# Mutational analysis of an antibody Fv against a predicted lactoylglutathione lyase

The target is a bacterial protein predicted to be a lactoylglutathione lyase, and the sequence used may be a single domain of it.

Target sequence: MQLGAFSISLSVKDLKASQSFYEALGFITMGDYSDQGWMMLKNGDTIIGLFKGMFEGNMLTFNPGWDQNAQNLDDFDDVRVIQNHLKKAGIELSEEADPDSKGPAHITLKDPDGNVILIDQHRS

The site spans several strands and their adjoining loops, mixing aromatic and methionine side chains with polar and charged ones. The binder is an antibody Fv.

Starting sequences: VH: QVQLVQSGAEVKKPGASVKVSCKAFGYSSIRAFVHWVRQAPGQGLEWVGWIFSLNGKTNYAQKFQGRVTMTRDTSISTAYMELSRLRSDDTAVYYCARLDYFPIASPIWGQGTMVTVSS VL: DIQMTQSPSSVSASVGDRVTIACRASESIGSALNWYQQRPGKAPQLLIYAASRLASGVPSRFSGSGSGTDFTLTINSLQPEDFATYYCQQTYDSPSTFGGGTKLEIK

Structure prediction before any mutation:
């Protein structure tokens, strides 16, 4: 089962302060949309999203069908296929995709310790 | 391909309201910002505000506070901008533009909606 | 609000020329600056984001540079399709603001 691209979405209180911190760790700003309350930082294949005021807590984010440069993979597991597999394994989802839908969709779930996981498909 | 299709041109009198729609085709992510940007004839671009599709949070330019309302209906992948108490200097093409927070891709723009305010 | 000042307001150039367009912010915006191209009757299209990063599908003859308050868009070897109006936009603080535009005309 392939989950696609990976990033961590961090909920922060001060985008500029957090940006400076991660830049000191060698991250570079790949997109700065501080006016919308977010930005994306990258260090090699490590991707961090900083978000102010959009959600509580931090989350692991996967993008089915994309590599770490958001390029389409030739073969991938659709988020609805991933959803069915997780449900068959007895895992409860917090938000579900419409099983009759196609293309972009998302699901959310929590691990046993309450860490939030977002699986967010942006392609067909 | 993802496409944004806006509602058609509107002609309004001063004091009226206008509601412009922006429907997404081929892409229905609810974790996107929809920006509204206007351009008066022969003039530059002016940001009106944004709505975050997931939770409906909005942010408006102060110039439009109290006159603009942005909404969305996620079930039909459509964002709306309503501008009230129209004046002649609100005459402009109104664009929607959609930007997802990952990856940093080019924003997708609607075709624009001409709103003409005249007596 | 952060004011964005573009210069020049217009420029005439020939195919093959190198053109430089300047954008200045009224306060530091780091690298939170986009450049857009707008052809007559069309919606704007993103050229450059984060001051210097080329948007997908944009030819390499376009480049952006600068940080803080002073930014530059450079077009190397102008092509016929490059005659358009160019706008900078700061994405650092709300409200997002655009420069006044630079109209690039064929000589």
């Amino acid at each position: 089962m392939q989950l696609g691209a990976f990033s961590i979405s961090l909920s922060v209180k001060d985008l500029k302060a957090s940006q400076s911190f991660y830049e000191a760790l060698g991250f570079i700003t790949m997109g700065d949309y501080s006016d919308q309350g977010w930005m994306m930082l990258k260090n090699g294949d490590t991707i961090i999203g900083l978000f102010k005021g959009m959600f509580e807590g931090n989350m692991l984010t996967f993008n089915p069908g994309w590599d770490q440069n958001a390029q389409n993979l030739d073969d991938f597991d659709d988020v609805r296929v991933i959803q069915n597999h997780l449900k068959k394994a007895g895992i409860e989802l917090s938000e579900e995709a419409d099983p009759d839908s196609k293309g972009p969709a998302h699901i959310t779930l929590k691990d046993p310790d309450g860490n939030v996981i977002l699986i967010d498909q942006h392609r067909s | 391909q993802v496409q944004l299709v806006q509602s058609g041109a509107e002609v309004k009198k001063p004091g009226a309201s206008v509601k412009v729609s922006c429907k997404a085709f081929g892409y229905s992510s609810i974790r996107a910002f929809v920006h509204w940007v206007r351009q008066a004839p022969g003039q530059g671009l002016e940001w009106v505000g944004w709505i975050f599709s997931l939770n409906g949070k909005t942010n408006y330019a102060q110039k439009f506070q109290g006159r603009v309302t942005m909404t969305r209906d996620t079930s039909i992948s459509t964002a709306y901008m309503e501008l009230s108490r129209l004046r002649s200097d609100d005459t402009a093409v109104y664009y929607c533009a959609r930007l997802d927070y990952f990856p940093i891709a080019s924003p997708i723009w609607g075709q624009g909606t001409m709103v003409t305010v005249s007596s | 609000d952060i004011q964005m000042t573009q210069s020049p307001s217009s420029v005439s150039a020939s195919v093959g020329d190198r053109v430089t367009i300047a954008c200045r912010a009224s306060e530091s915006i780091g690298s939170a600056l986009n450049w857009y191209q707008q052809r007559p009757g069309k919606a704007p299209q993103l050229l450059i984001y984060a001051a210097s990063r080329l948007a997908s599908g944009v030819p390499s003859r376009f480049s952006g540079s600068g940080s803080g308050t002073d930014f530059t868009l450079t077009i190397n070897s102008l092509q016929p399709e490059d005659f358009a109006t160019y706008y900078c936009q700061q994405t650092y603080d709300s409200p997002s603001t655009f420069g006044g535009g630079t109209k690039l005309e064929i000589k």

Heavy- and light-chain residues carry the prefixes H: and L:, while target residues have none. Numbering is sequential along each chain and follows no antibody scheme. All structures and changes in binding are computed, and none is confirmed by measurement. Each variant is built on and compared with the baseline, the best design up to that point.

## 1. H:H35F + H:P103N

Against the starting baseline, H:H35F + H:P103N is predicted to bind far better. In CDR-H1, phenylalanine gives up the histidine's hydrogen bond to Q36 and only grazes that residue. In CDR-H3, asparagine rests against W66 and A70 as proline does.

The new contacts appear elsewhere: H:I30 reaches L118, H:R31 hydrogen-bonds to S9, and H:Y101 to S7. The loops may settle better onto the strands, but neither mutation can be credited alone. Both enter the baseline.

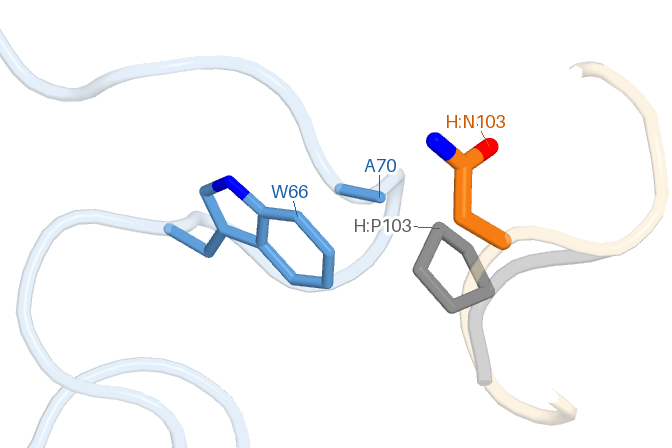
H:P103N beside W66 and A70, with the old side chain in gray, the new one in orange and target residues in blue. Only one of the repeated predictions is pictured each time, with dashes for its possible hydrogen bonds; the text counts only contacts that most of the models share.

## 2. H:F102L + L:D93K

The model estimates that H:F102L + L:D93K diminishes binding. The H:F102 ring in CDR-H3 touches A5, S7, I47, W66, Q68 and A70, whereas leucine reaches only I47, N63 and W66. In CDR-L3, position L:93 has little contact with D35 whichever charge it carries. Reduced packing is the likelier cause, although the charge reversal may contribute. Neither mutation is kept.

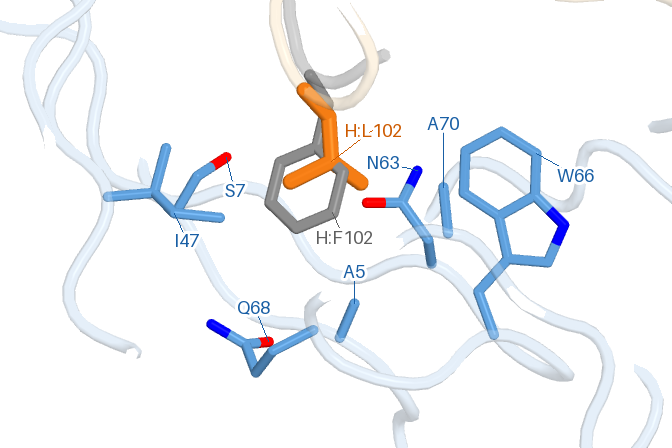
H:F102L among A5, S7, I47, N63, W66, Q68 and A70.

## 3. L:R53M + L:S94H

With L:R53M + L:S94H included, the binder is expected to underperform the baseline. Methionine preserves the CDR-L2 contact with M30, and histidine in CDR-L3 skims D35 just as serine does, so the local contacts do not explain the result. Farther away, packing is lost between H:I30 and L118, H:Y101 and S7, and H:F102 and Q68, suggesting a shift in how the heavy chain sits. The baseline stands.

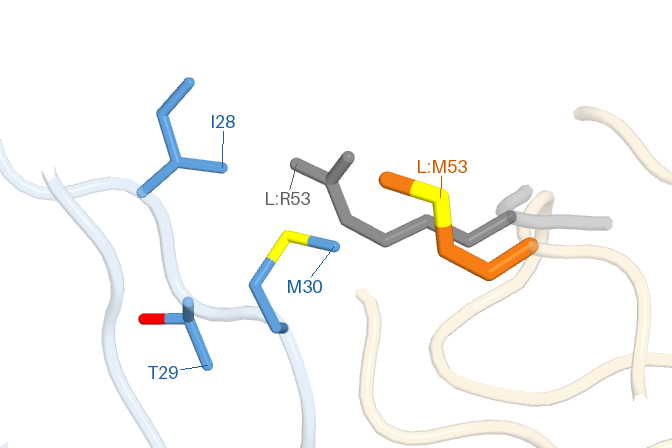
L:R53M near I28, T29 and M30.

## 4. H:S28H + H:L99Y

The H:S28H + H:L99Y variant, set against the baseline, is modelled as a roughly equivalent binder. Histidine in CDR-H1 lies against P104, as serine does. Tyrosine in CDR-H3 retains the leucine's contact with Y33 but not with W38. The larger side chains seem to fit without finding new partners, and neither is carried forward.

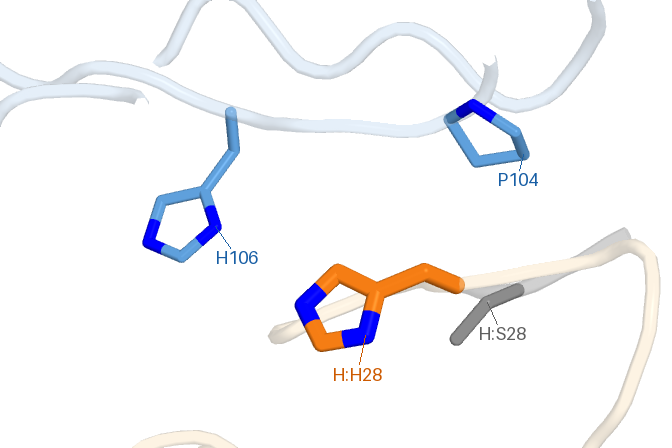
H:S28H near P104 and H106.

## 5. H:Y101F + L:T91A

For H:Y101F + L:T91A, the prediction is much looser binding. Phenylalanine in CDR-H3 still lies against W38, M40, G49 and F51, but lacks the hydroxyl that bonds to S7 and S9. Alanine in CDR-L3 keeps the backbone bonds with S34 and D35, while losing the threonine's hydrogen bond to the D32 backbone and its contact with Y33.

Among other shifts, H:R31 gains a bond to S7 and H:K57 loses one to the G53 backbone. Removing polar anchors from both chains plausibly explains the large drop, though their shares are unknown. Both mutations are discarded.

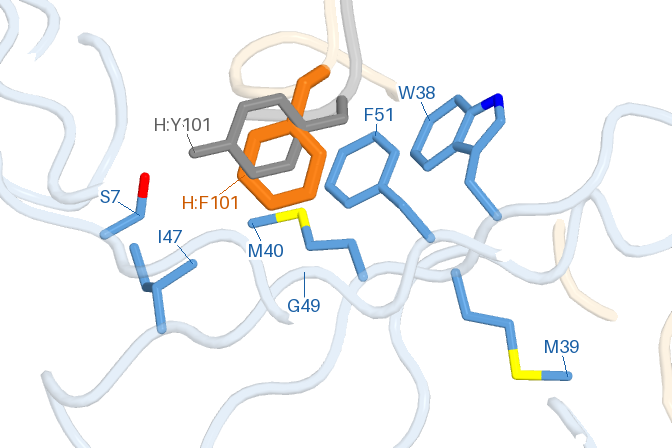
H:Y101F among S7, W38, M40, I47, G49 and F51.

## 6. H:R31M

The H:R31M variant is predicted to gain substantial affinity. Arginine at this CDR-H1 position hydrogen-bonds to S9 and touches F51 and L118. Methionine gives up the bond, keeps both packing partners and adds F55 and M59. Next door, H:I30 gains a backbone hydrogen bond to D120.

This single mutation isolates the effect. The surroundings are largely hydrophobic, so a flexible, uncharged side chain probably fills them without the cost of burying a charge. H:R31M joins the baseline.

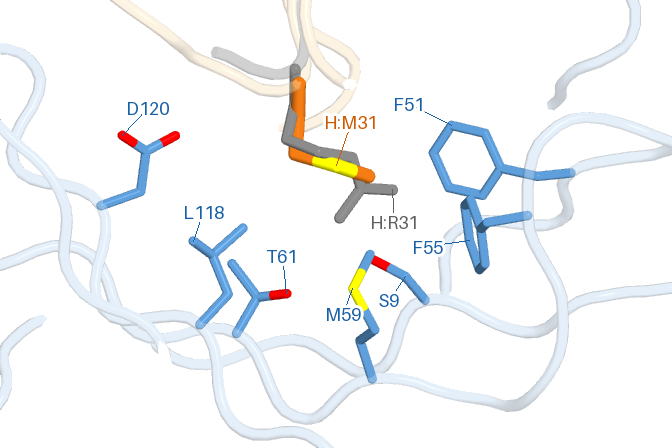
H:R31M among S9, F51, F55, M59, L118 and D120.

## 7. H:M31R + H:N103D

Against the baseline, H:M31R + H:N103D is computed to bind worse. The restored arginine touches only L118, giving up F51, F55 and M59. Neighboring CDR-H1 contacts with P104, H122 and D120 also disappear. Aspartate at H:103 stays against W66 and A70, and the effect of its charge cannot be separated. Given variant 6, the reversion is the probable cause. The baseline retains H:M31 and H:N103.

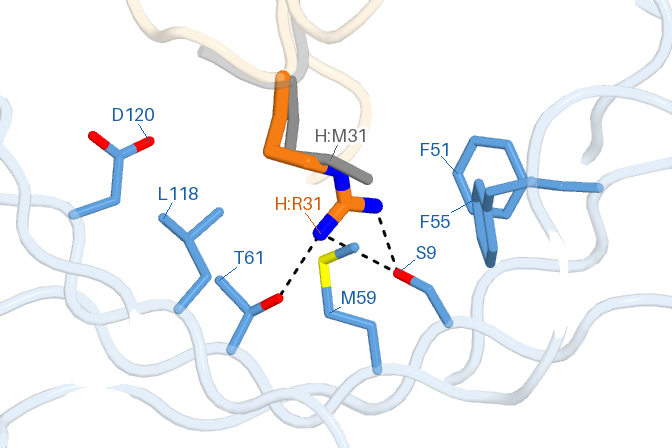
H:M31R among S9, F51, F55, M59, L118 and D120.

## 8. H:N55M

The model estimates that H:N55M leaves binding about unchanged. Asparagine in CDR-H2 hydrogen-bonds to the M54 backbone, whereas methionine makes only glancing contact with that residue. The bond from H:I30 to D120 is also lost. Neither bond appears decisive in this setting, and the mutation is not adopted.

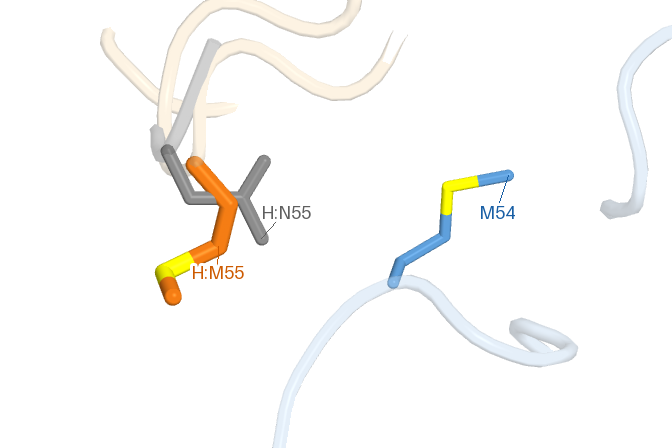
H:N55M beside M54.

## 9. L:R53Y

With L:R53Y included, the binder is expected to track the baseline closely. Tyrosine lies against M30, as arginine does, which suggests that this contact needs no positive charge. The decline in variant 3 is therefore unlikely to reflect charge removal alone. L:R53 stays.

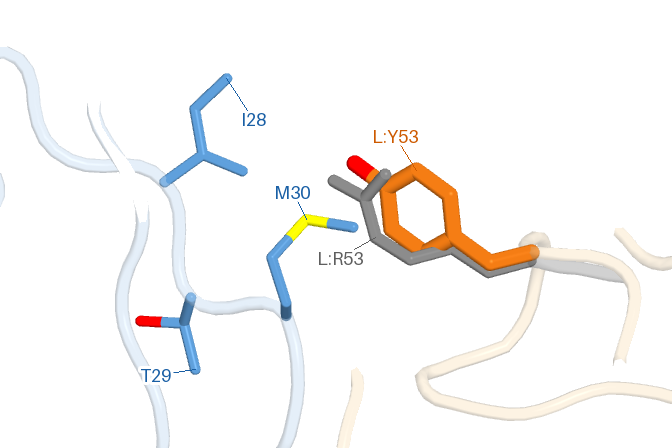
L:R53Y near I28, T29 and M30.

## 10. H:F35T + L:G30D

The H:F35T + L:G30D variant, set against the baseline, is predicted to be a stronger binder. Threonine restores a hydrogen bond to Q36, which phenylalanine scarcely reaches. In CDR-L1, where glycine has no stable target contact, aspartate forms a salt bridge with K16, although it also sits near the like-charged D32. H:I104 exchanges contact with M30 for G31 and Y33.

The new polar pairings plausibly outweigh any repulsion, but their separate effects are unresolved. Both mutations enter the baseline.

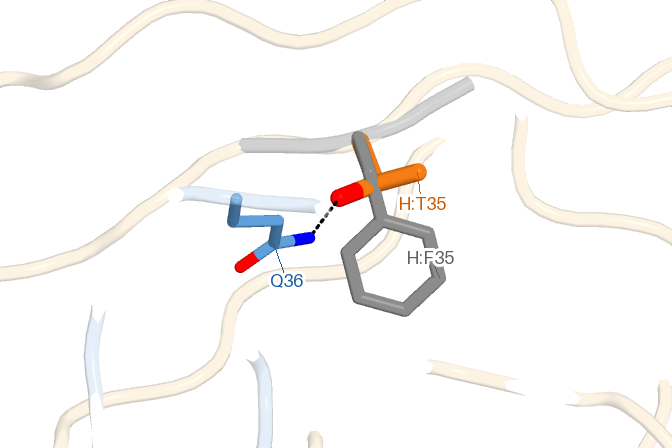
H:F35T beside Q36.

## 11. H:I30V + H:Y101F

For H:I30V + H:Y101F, the prediction is looser binding. Valine keeps H106, L118 and the backbone bond to D120, but no longer packs against D120. Phenylalanine adds contacts with M40, I47 and I48 while again losing the bonds to S7 and S9. The backbone pairing of H:S28 with H122 also breaks. Extra nonpolar contact apparently fails to offset these losses, and neither mutation is kept.

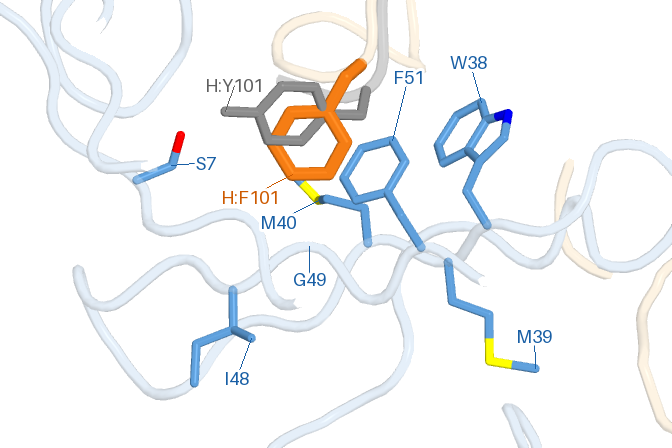
H:Y101F among S7, W38, M40, I48, G49 and F51.

## 12. H:T35H + H:Y101F

The H:T35H + H:Y101F variant is expected to lose affinity. Histidine maintains the hydrogen bond to Q36 and adds packing there. Phenylalanine stays against W38 and F51 without bonding to S7 or S9, and H:S28 again loses its backbone pairing with H122. H:Y101F is common to variants 5, 11 and 12, which points to the missing hydroxyl, although none of them tests it alone. The baseline is unchanged.

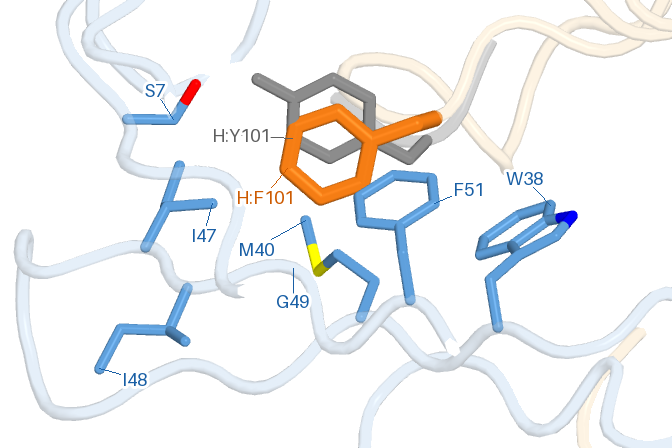
H:Y101F among S7, W38, M40, I47, I48, G49 and F51.

## 13. H:F33L + L:S96K

Against the baseline, H:F33L + L:S96K is computed to bind far worse. The H:F33 ring in CDR-H1 spans Q36, W38 and M54, but leucine retains only M54. Lysine in CDR-L3 has no more than the serine's marginal contact with D35 and forms no salt bridge. The bonds from H:T35 to Q36 and H:Y101 to S7 disappear. Lost aromatic packing and a poorly accommodated lysine may both contribute, and both mutations are dropped.

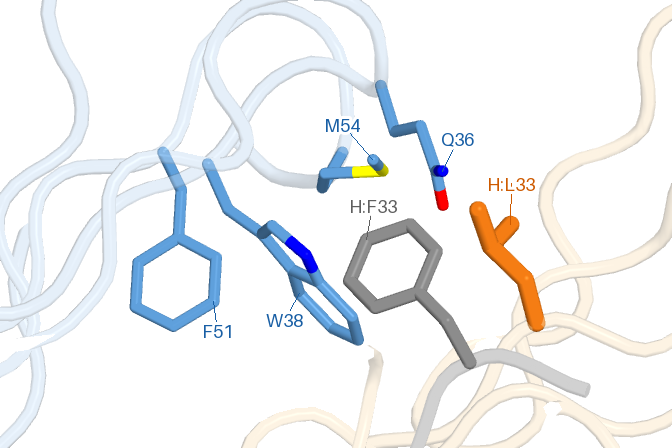
H:F33L among Q36, W38, F51 and M54.

## 14. H:I104P

The model estimates that H:I104P has little effect on binding. Proline in CDR-H3 keeps the isoleucine's contacts with G31 and M40 but loses Y33 and W38. Meanwhile, L:D30 is no longer close to the negative charge of D32. That relief, or a stiffer loop, might balance the lost packing. The baseline keeps H:I104.

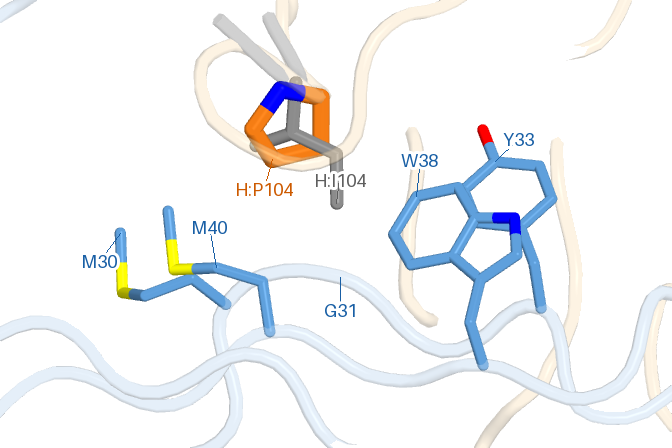
H:I104P among M30, G31, Y33, W38 and M40.

## 15. H:G26N + L:S96R

With H:G26N + L:S96R included, the binder is expected to fall far below the baseline. Both original residues only brush the target. Asparagine in CDR-H1 adds a hydrogen bond to S124, while arginine packs against Y33 and forms a salt bridge with D35.

However, H:T35 loses its bond to Q36, H:F52 its contact with F55, and H:I104 its contact with G31. As in variant 13, a long cationic side chain at L:96 may disturb the nearby heavy chain, although replacing glycine could also strain CDR-H1. Neither mutation is kept.

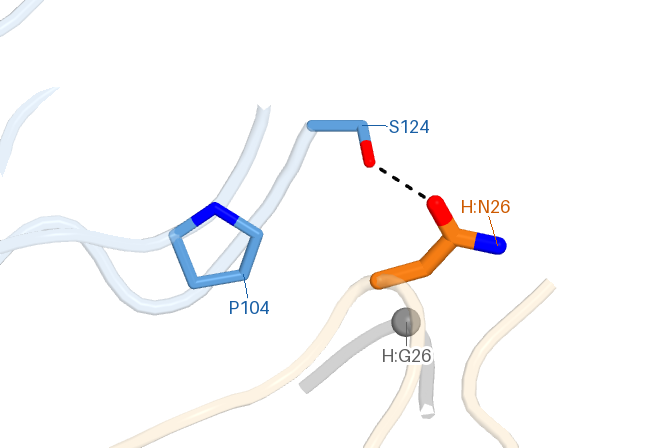
H:G26N near P104 and S124.

## Final design

The best design overall is variant 10, which differs from the start by H:R31M + H:H35T + H:P103N + L:G30D. It is predicted to bind far better than the starting Fv, and its interface is modelled with confidence.

Final sequences: VH: QVQLVQSGAEVKKPGASVKVSCKAFGYSSIMAFVTWVRQAPGQGLEWVGWIFSLNGKTNYAQKFQGRVTMTRDTSISTAYMELSRLRSDDTAVYYCARLDYFNIASPIWGQGTMVTVSS VL: DIQMTQSPSSVSASVGDRVTIACRASESIDSALNWYQQRPGKAPQLLIYAASRLASGVPSRFSGSGSGTDFTLTINSLQPEDFATYYCQQTYDSPSTFGGGTKLEIK

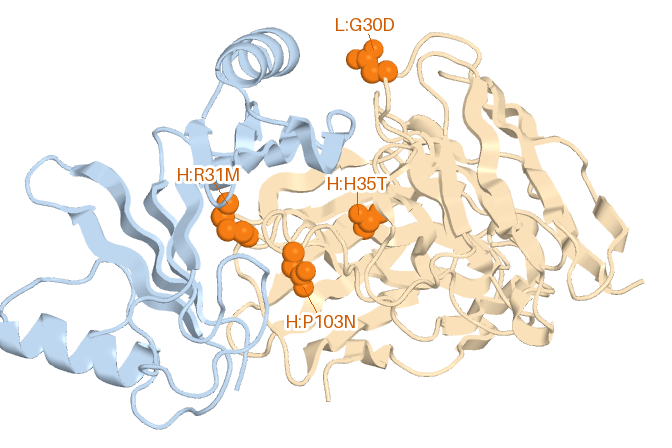
The final complex, with the target in pale blue, the binder in pale orange and side chains that differ from the start as orange spheres.

## What the target wants from a binder

The predictions most clearly favor methionine over arginine at H:31, facing the hydrophobic F51, F55, M59 and L118. They also favor tyrosine at H:101, whose ring meets W38 and F51 while its hydroxyl bonds to S7 and S9.

That preference rests on paired mutations, as does the support for aromatic rings at H:33 and H:102, asparagine at H:103 beside W66, threonine at H:35 facing Q36, threonine at L:91 facing the D32 backbone, and aspartate at L:30 opposite K16. Positions H:28, H:55, H:99, H:104 and L:53 each accept a replacement without predicted gain.

The predictions disfavor variants that return a charge to H:31, remove the H:101 hydroxyl, reduce the H:33 or H:102 ring to leucine, or place lysine or arginine at L:96. Even a new salt bridge can accompany a large predicted loss when established contacts give way around it.